# Nanobody side chains against a cyanobacterial YCII-related domain

This site asked a binder to satisfy two kinds of chemistry at once. On a YCII-related domain-containing protein from Cyanophyceae, a helix mixed exposed leucines with charged side chains, while the strands and loops beside it offered a largely nonpolar pocket. All structures and binding effects described here were computed, and none has been tested experimentally.

Target sequence: MRFAIQCVLAENVNEKRLALRLNHLKYLEANKEHIYCGGPTVDENGQPEMMLILFDASDQASVEAFMRAEPYNQSGVFRQVTIREWRQVLPEVD

Starting nanobody (VHH): QVQLVESGGGLAQAGGSLRLSCAASGRTFSFDIFAWFRQPPGKEREFVAAGNWPKGKTYYADSVKGRFTISRDNAKNTVYLQMNSLKPEDTAVYYCAAWSDADDGFFILDDYWGQGTQVTVSS

In silico complex, binder last:
């Protein structure tokens, strides 16, 4: 199954993001085989506002466990995390 | 191709000063953030300081605030870390890193890193 993980940045977290960047990137790399794609959404000034990941897992509980151990989430970098099953419609896949 | 090369490490006494340099070559003008990390003996690499020059912002770990200053010389494509009031706990290998701000908060798997320079502070 594939899930959309949407992580909205808290305010005033740039120092935390830089401080935990290495831990965060190592965590994503360790789970790279589950990550179909990912990227930030950005605001009108080009500033990141949300981390979006399409994540492959057997169920939503597995995705919740993944996010519970994620260093930015653990440290309050994200003020909101939502997890929903995602189904590709476009482009069509055989 | 980007290369980052650190220099300026060495031995210092507690209370002393050192200035680290990070010389960048290649396509470095596309990077918004330059940062210093350090790896103390037997510990994992930790954040020290960063600059986001397009935004005029600098950031420091609490353990170095007021003692360390990050700066950039665009003409020489070089980033500096001025380390004052050195303590034995500042002993580490210091690494320079660079990345783009637009995608950096979350996903840069291709960060550029130098090889590191040793800093040793004796009491």
């Amino acid at each position: 199954m594939r899930f959309a993980i949407q992580c909205v940045l808290a305010e005033n977290v740039n120092e935390k993001r830089l401080a935990l960047r290495l831990n965060h990137l190592k965590y994503l790399e360790a789970n790279k085989e589950h990550i179909y794609c990912g990227g930030p959404t950005v605001d009108e000034n080009g500033q990141p506002e949300m981390m979006l990941i399409l994540f492959d897992a057997s169920d939503q509980a597995s995705v919740e466990a993944f996010m519970r151990a994620e260093p930015y989430n653990q440290s309050g970098v994200f003020r909101q995390v939502t997890i929903r099953e995602w189904r590709q419609v476009l482009p069509e896949v055989d | 191709q980007v290369q980052l090369v650190e220099s300026g490490g060495g031995l210092a006494q507690a209370g002393g000063s050192l200035r680290l340099s990070c010389a960048a070559s290649g396509r470095t003008f596309s990077f918004d953030i330059f940062a210093w990390f350090r790896q103390p003996p037997g510990k994992e690499r930790e954040f020290v300081a960063a600059g986001n020059w397009p935004k005029g912002k600098t950031y420091y770990a609490d353990s170095v605030k007021g003692r360390f200053t990050i700066s950039r010389d665009n003409a020489k494509n070089t980033v500096y870390l001025q380390m004052n009031s050195l303590k034995p706990e500042d002993t580490a290998v210091y690494y320079c890193a660079a990345w783009s701000d637009a995608d950096d908060g979350f996903f840069i798997l291709d960060d550029y890193w130098g090889q590191g320079t040793q800093v040793t502070v004796s009491s």

Numbering is sequential along each chain and follows no antibody scheme. At the start, the binder's CDR3 residues Phe106 and Phe107 occupied the pocket. Its Ile33, Phe47, Ala50, Tyr59 and Trp99 surrounded target Leu18, and its Phe37, Arg45 and Trp113 covered target Leu22. Each round mutated the template, meaning the best design so far, and was compared with it.

## Round 1: Phe107Trp

The Phe107Trp variant was predicted to bind about as strongly as the template, which was kept. Phe107 had rested against target Leu28, Gly38, Gly39, Pro40, Met51 and Ile53. Tryptophan kept Leu28 but otherwise lay against target Glu29 and Lys32, suggesting that the larger ring fitted the pocket poorly. New hydrogen bonds, from binder Tyr59 to target Asn14 and from the binder's Gly105 backbone to target His24, may have compensated.

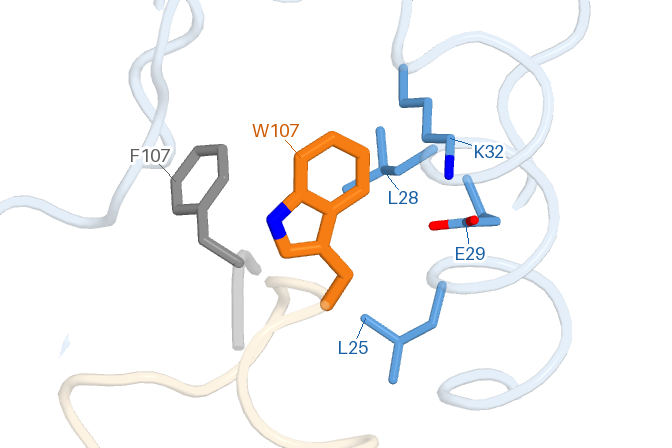
Phe107Trp near target Leu25, Leu28, Glu29 and Lys32, with the old binder overlaid on the new pose, the old side chain gray, the new one orange and target residues blue. Throughout, dashed lines are the polar contacts of just the one model drawn; the description keeps to bonds found in a majority of the models.

## Round 2: Lys55Arg

Once Lys55Arg was in CDR2, predicted affinity was essentially unchanged, and the template stayed. Lysine had hydrogen-bonded to target Gln47, whereas arginine only leaned against it. That bond to a target loop apparently contributed little.

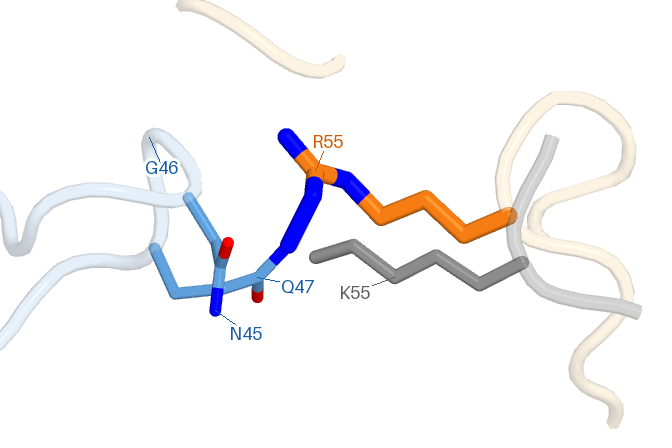
Lys55Arg beside target Asn45, Gly46 and Gln47.

## Round 3: Asp104Gln

For modeled binding, Asp104Gln in CDR3 was neutral and was not adopted. Aspartate had only grazed target Arg21. The longer, uncharged glutamine hydrogen-bonded to the target's Gly46 backbone and touched Pro48, while its own backbone bonded to target Arg17. Binder Leu109 also reached target Glu29, but Phe106 lost target Met50. The added contacts brought no net gain.

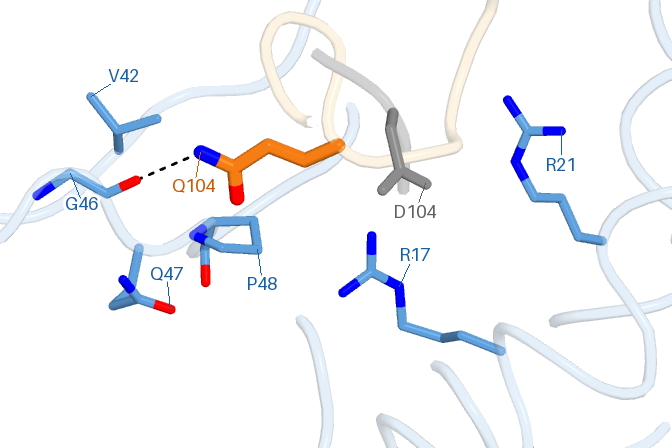
Asp104Gln among target Arg17, Arg21, Gly46, Gln47 and Pro48.

## Round 4: Tyr59Leu/Leu109Phe

Here Tyr59Leu/Leu109Phe lowered predicted binding, so the template stood. Tyr59 in CDR2 had covered target Asn14, Glu15 and Leu18, while Leu109 in CDR3 had brushed target Leu25 and Glu29. The variant could not be placed reliably on the target, leaving it unclear whether the lost ring or the added one mattered more.

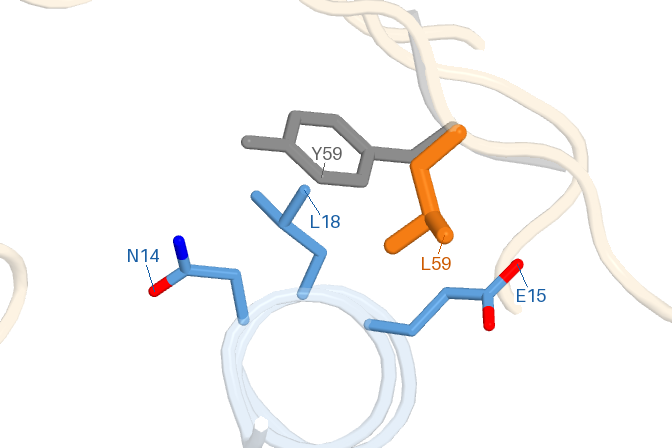
Tyr59Leu overlaid on the template's pose, near target Asn14, Glu15 and Leu18.

## Round 5: Lys55Ser/Asp104Gln/Ile108Trp

The Lys55Ser/Asp104Gln/Ile108Trp variant was predicted to bind less strongly and was dropped. Its position on the target was uncertain. Asp104Gln had been neutral alone, so suspicion fell on the other mutations or the combination. Serine was probably too short for Lys55's bond to target Gln47, and tryptophan added bulk where CDR3's Ile108 had skimmed target Arg21 and Leu25.

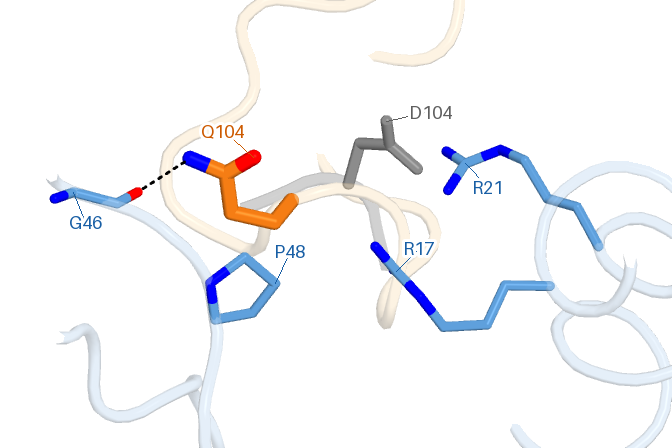
Asp104Gln with target Arg17, Arg21, Gly46 and Pro48.

## Round 6: Ala50His/Asp101Ser/Ile108Phe

With Ala50His/Asp101Ser/Ile108Phe in the sequence, expected affinity was lower, and the template was retained. Ala50 in CDR2 had sat directly against target Leu18, where a histidine ring might have been crowded. In CDR3, Asp101 had been only loosely near target Gln47 and Pro48, and Ile108 again became aromatic. No dependable pose emerged to separate these effects.

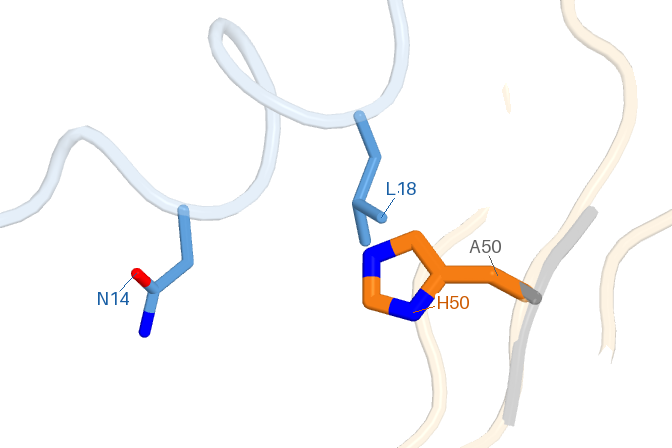
Ala50His overlaid on the template's pose, beside target Asn14 and Leu18.

## Round 7: Asp103His

For predicted binding, Asp103His was beneficial, and this variant became the template. Neither residue at this CDR3 position held a steady contact with the target, so contacts did not explain the gain. Removing a negative charge from an aspartate-rich loop may have changed its preferred shape.

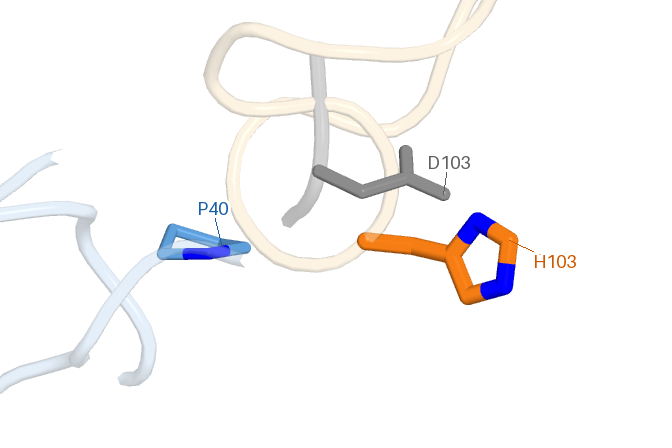
Asp103His shown with target Pro40.

## Round 8: Lys57Leu/Trp99Asp

Here Lys57Leu/Trp99Asp raised predicted binding by a large margin, and both mutations entered the template. Trp99 in CDR3 had lain against target Leu18 and Arg21, whereas aspartate formed a salt bridge with that arginine. In CDR2, Lys57 had lacked a stable partner, but leucine packed against target Glu15.

The surrounding contacts changed too. Target Leu18 left binder Phe47 and Ala50 and met Ala35, binder Ile33 gained target Asn14 and Glu15, and binder Lys55 lost its bond to target Gln47. Removing the bulky indole plausibly let the helix settle differently while giving Arg21 a complementary charge, although neither mutation was tested alone.

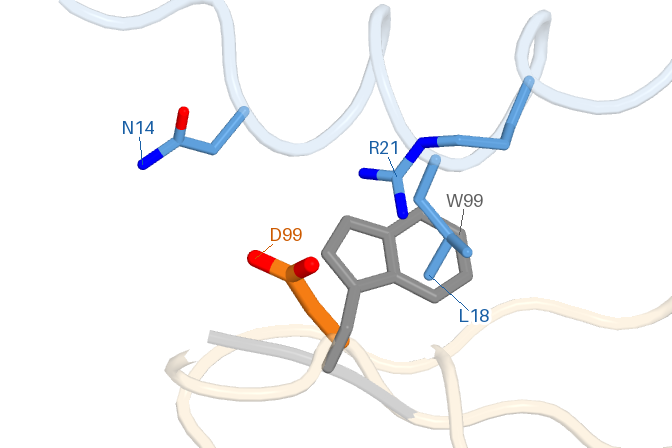
Trp99Asp near target Asn14, Leu18 and Arg21, with the old binder overlaid on the new pose.

## Round 9: Ala97Tyr/Gly105Ser

The Ala97Tyr/Gly105Ser variant was expected to bind much less strongly and was set aside. At the base of CDR3, tyrosine pressed on target Leu18, which alanine had scarcely reached. The backbone hydrogen bond at binder position 105 moved from target Arg17 to Arg21.

Binder Asp99 gained a salt bridge to target Arg17, and the Ile108 backbone bonded to target Arg21. However, binder Ile33, Phe37 and Asp111 lost target Glu15, Ala19 and Leu18, respectively. Enlarging two small residues may have disturbed the fit along the helix.

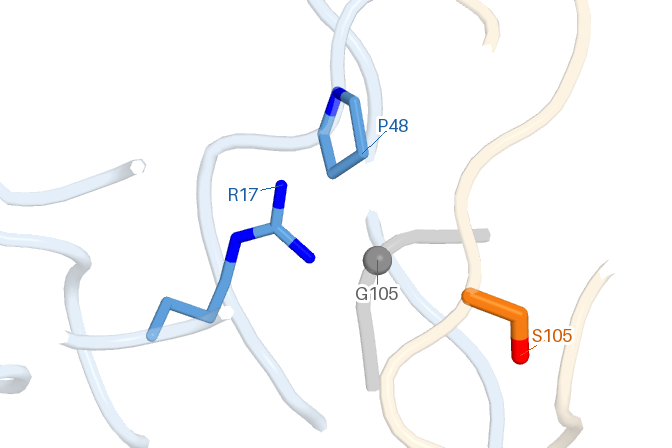
Gly105Ser near target Arg17 and Pro48.

## Round 10: Tyr59Val/Ile108Leu/Asp111Glu

Once Tyr59Val/Ile108Leu/Asp111Glu was introduced, predicted affinity was far lower, and the template held. The pose shifted. Val59 met target Glu15, Leu18 and Ala19, where tyrosine had covered Lys16 and Ala19, and Leu108 remained marginal. CDR3's Asp111 had packed against target Leu18 and formed a salt bridge with Arg21, but glutamate merely brushed target Leu22 and Lys26.

Target Leu18 also moved from binder Ala35 to Ala50 and Asn52, while binder Ile33 traded target Asn14 and Glu15 for Arg21. Keeping the charge at position 111 did not preserve the salt bridge, though any of the mutations could have driven the shift.

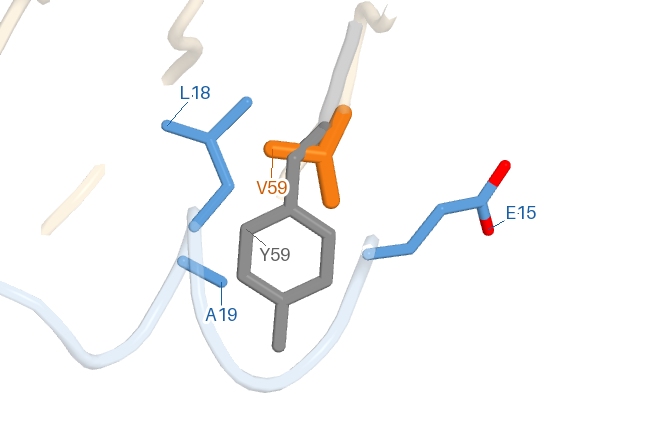
Tyr59Val near target Glu15, Leu18 and Ala19, with the old binder overlaid on the new pose.

## Round 11: Ala97Thr/Phe107Leu

For modeled binding, Ala97Thr/Phe107Leu was strongly detrimental and was discarded. No reliable complex was obtained. Leucine lacked the flat ring that Phe107 had laid over target Gly38, Gly39 and Pro40, while threonine added a branched, polar group near target Leu18. Either could have spoiled the fit.

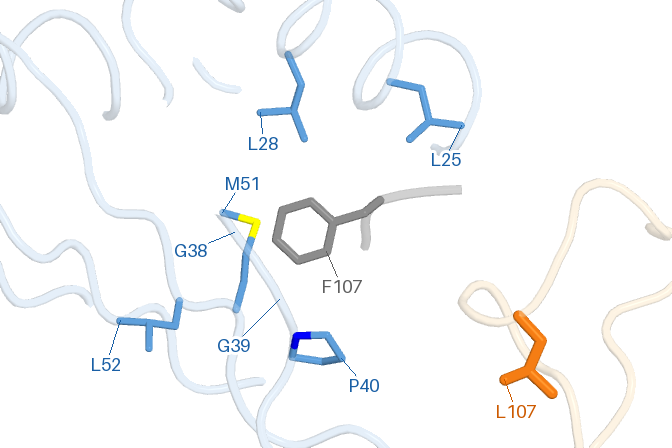
Phe107Leu overlaid on the template's pose, among target Leu28, Gly38, Gly39, Pro40 and Met51.

## Round 12: Asn52Asp/His103Arg/Leu109Lys

Here Asn52Asp/His103Arg/Leu109Lys sharply lowered predicted binding, leaving the template in place and the variant's pose unresolved. Asn52 in CDR2 had hydrogen-bonded to target Glu15, and Leu109 had packed against target Arg21 and Leu22. The replacements risked like-charge repulsion at both spots. His103 had only skirted target Gly46, Gln47 and Pro48, so arginine's role was harder to infer.

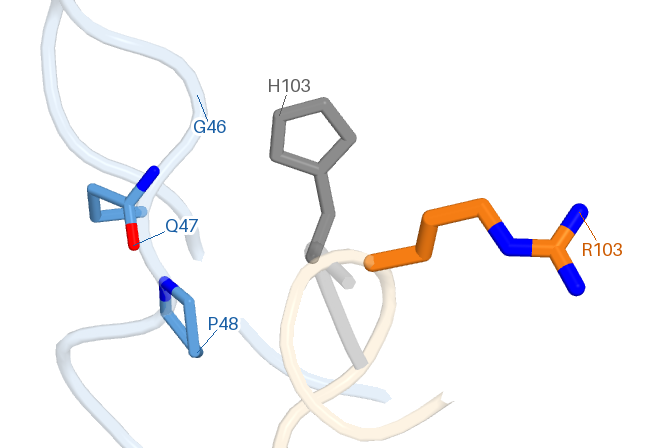
His103Arg beside target Gly46, Gln47 and Pro48.

## Round 13: Ala35Gly/Ile108Trp/Asp110Glu

The Ala35Gly/Ile108Trp/Asp110Glu variant was predicted to bind far less strongly and was not kept. Glycine removed the CDR1 methyl group that had touched target Leu18, tryptophan enlarged a peripheral residue, and glutamate lengthened a CDR3 side chain that had formed a salt bridge with target Arg21. Without a trustworthy pose, the loss could not be assigned to one of them.

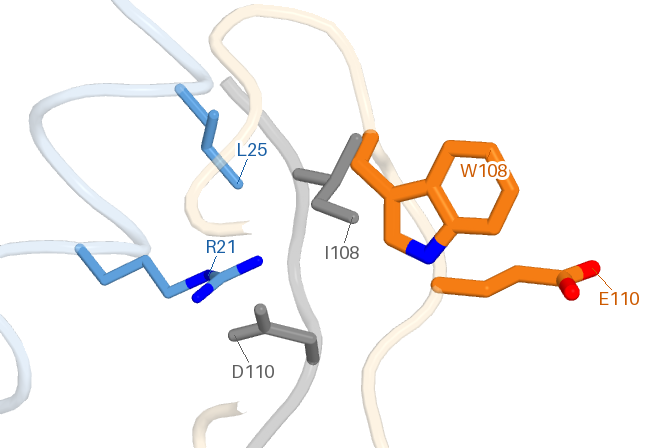
Ile108Trp/Asp110Glu near target Arg21 and Leu25.

## Round 14: Ile33Val/Tyr59His/His103Ser

With Ile33Val/Tyr59His/His103Ser in place, expected affinity was higher, and this variant became the template. Valine in CDR1 kept isoleucine's contacts with target Asn14, Glu15 and Leu18. His59 only grazed target Glu15 and Ala19, giving up tyrosine's packing on Lys16 and Ala19, and Ser103 lightly touched target Arg21 and Pro48. All three side chains were smaller, which may have eased crowding, but the contacts offered no clear explanation.

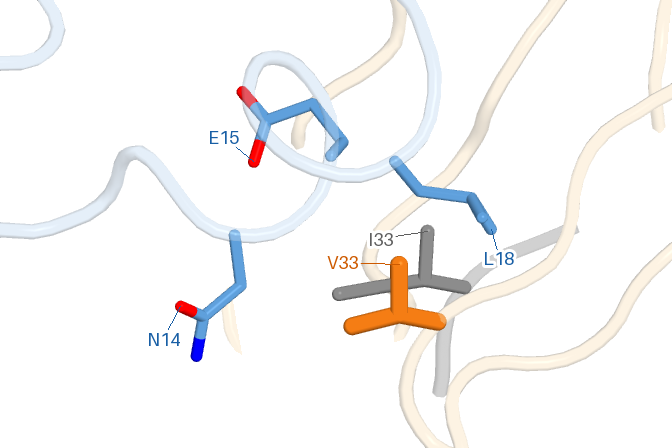
Ile33Val against target Asn14, Glu15 and Leu18.

## Round 15: Gly51Asn/Phe106His

For predicted binding, Gly51Asn/Phe106His was severely detrimental, and the template remained. Phe106 had been enclosed by target Leu9, Pro40, Pro48, Met50, Met51, Tyr72 and Phe78, with its backbone bonded to His24. A polar imidazole probably suited that greasy pocket poorly. Asparagine also added a side chain to CDR2 near target Glu15, and the model found no convincing placement for the variant.

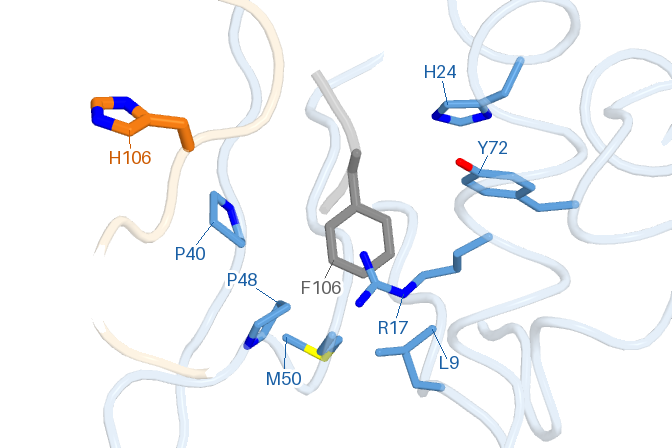
Phe106His overlaid on the template's pose, among target Leu9, His24, Pro40, Pro48, Met50 and Tyr72.

## Round 16: Phe106Val/Phe107Asp

Here Phe106Val/Phe107Asp greatly lowered predicted binding and was rejected. Both pocket-filling rings were gone, and no credible pose remained. Valine probably left space unfilled, while aspartate would have brought a charge against target Leu28, Met51 and Ile53.

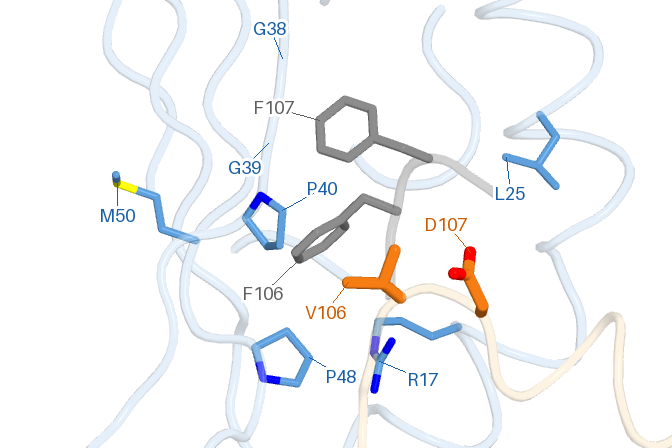
Phe106Val/Phe107Asp overlaid on the template's pose, near target Gly38, Gly39, Pro40, Pro48 and Met50.

## Round 17: Val33Tyr/Gly56Ser/Phe107Gly

The Val33Tyr/Gly56Ser/Phe107Gly variant was expected to bind much more weakly, so the template was unchanged. Glycine removed the ring that had spanned target Leu28 and the strands, and tyrosine may have crowded target Asn14, Glu15 and Leu18. Gly56 in CDR2 had made no lasting contact. The pose was too uncertain to test these explanations.

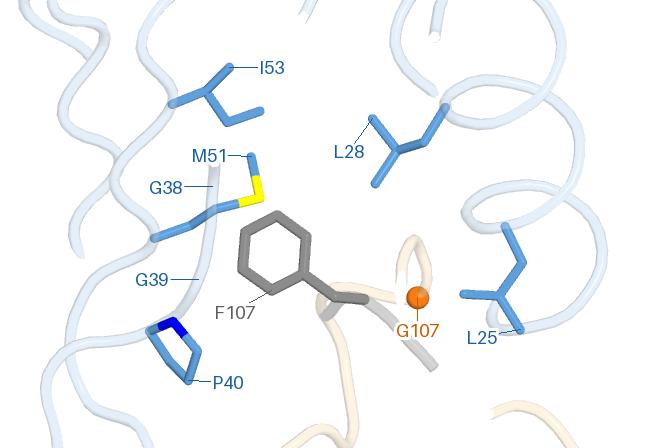
Phe107Gly with target Leu28, Gly38, Gly39, Pro40, Met51 and Ile53.

## Round 18: Lys55Leu/Leu57Lys/Phe107Gly

Once Lys55Leu/Leu57Lys/Phe107Gly was in the sequence, predicted affinity was far lower, and the template stayed. Lys55 had rested on target Asn12, and Leu57 on Asn12 and Glu15. Again no secure pose emerged. The missing Phe107 ring, shared with round 17, was a plausible cause, though the CDR2 mutations could also have contributed.

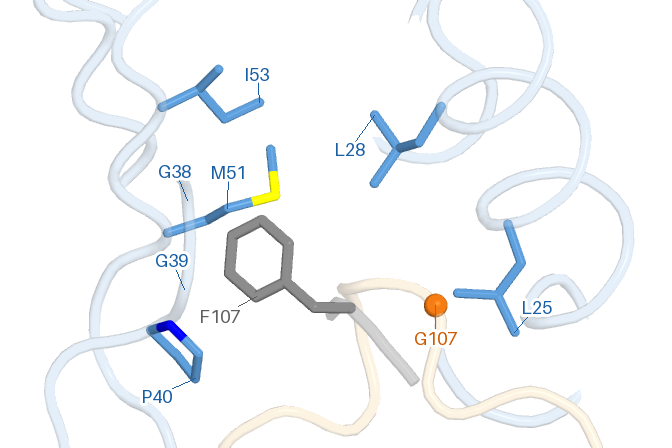
Phe107Gly beside target Leu25, Leu28, Pro40, Met51 and Ile53.

## The resulting design

The best design came from round 14 and carried Ile33Val/Lys57Leu/Tyr59His/Trp99Asp/Asp103Ser. It was predicted to bind far better than the starting nanobody, with a confidently modeled interface.

Final sequence: QVQLVESGGGLAQAGGSLRLSCAASGRTFSFDVFAWFRQPPGKEREFVAAGNWPKGLTHYADSVKGRFTISRDNAKNTVYLQMNSLKPEDTAVYYCAADSDASDGFFILDDYWGQGTQVTVSS

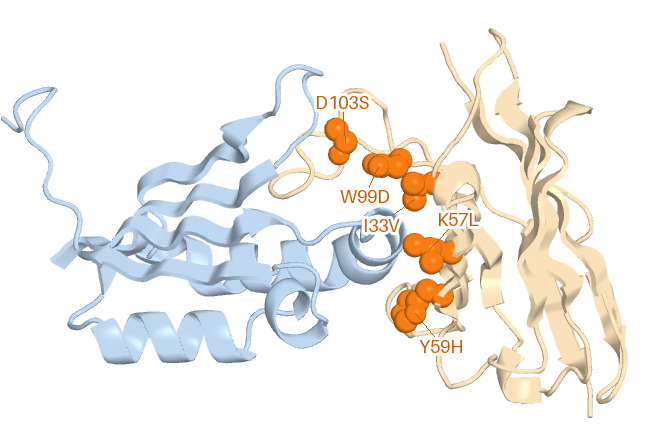
The final complex, with the target pale blue, the binder pale orange and side chains that differ from the start as orange spheres.

## What this target wants

The predictions favored phenylalanines at binder positions 106 and 107, the first among target Leu9, Met50, Tyr72 and Phe78, the second across target Leu28 and the strands. Tryptophan at 107 was tolerated but left the pocket. Every variant with a nonaromatic or polar replacement at either position fared much worse, although each carried more than one mutation.

Along the helix, the favored design placed compact Val33 and Ala35 against target Leu18, Asn52 and Leu57 against target Glu15, and Phe37, Arg45, Leu109 and Trp113 over target Leu22. Acidic residues answered the target's basic ones: Asp99 paired with Arg17 and Arg21, Asp111 with Arg21, and Glu44 with Lys26. Position 103 did better in the models with histidine or serine than with the original aspartate, for reasons the contacts did not reveal.

On the evidence of combined mutations, the predictions argued against added bulk at binder positions 33, 50, 97 and 108, longer acids at 110 and 111, and like charges facing target Glu15 or Arg21. They favored a filled pocket, compact packing around target Leu18 and aspartates within reach of the target's arginines.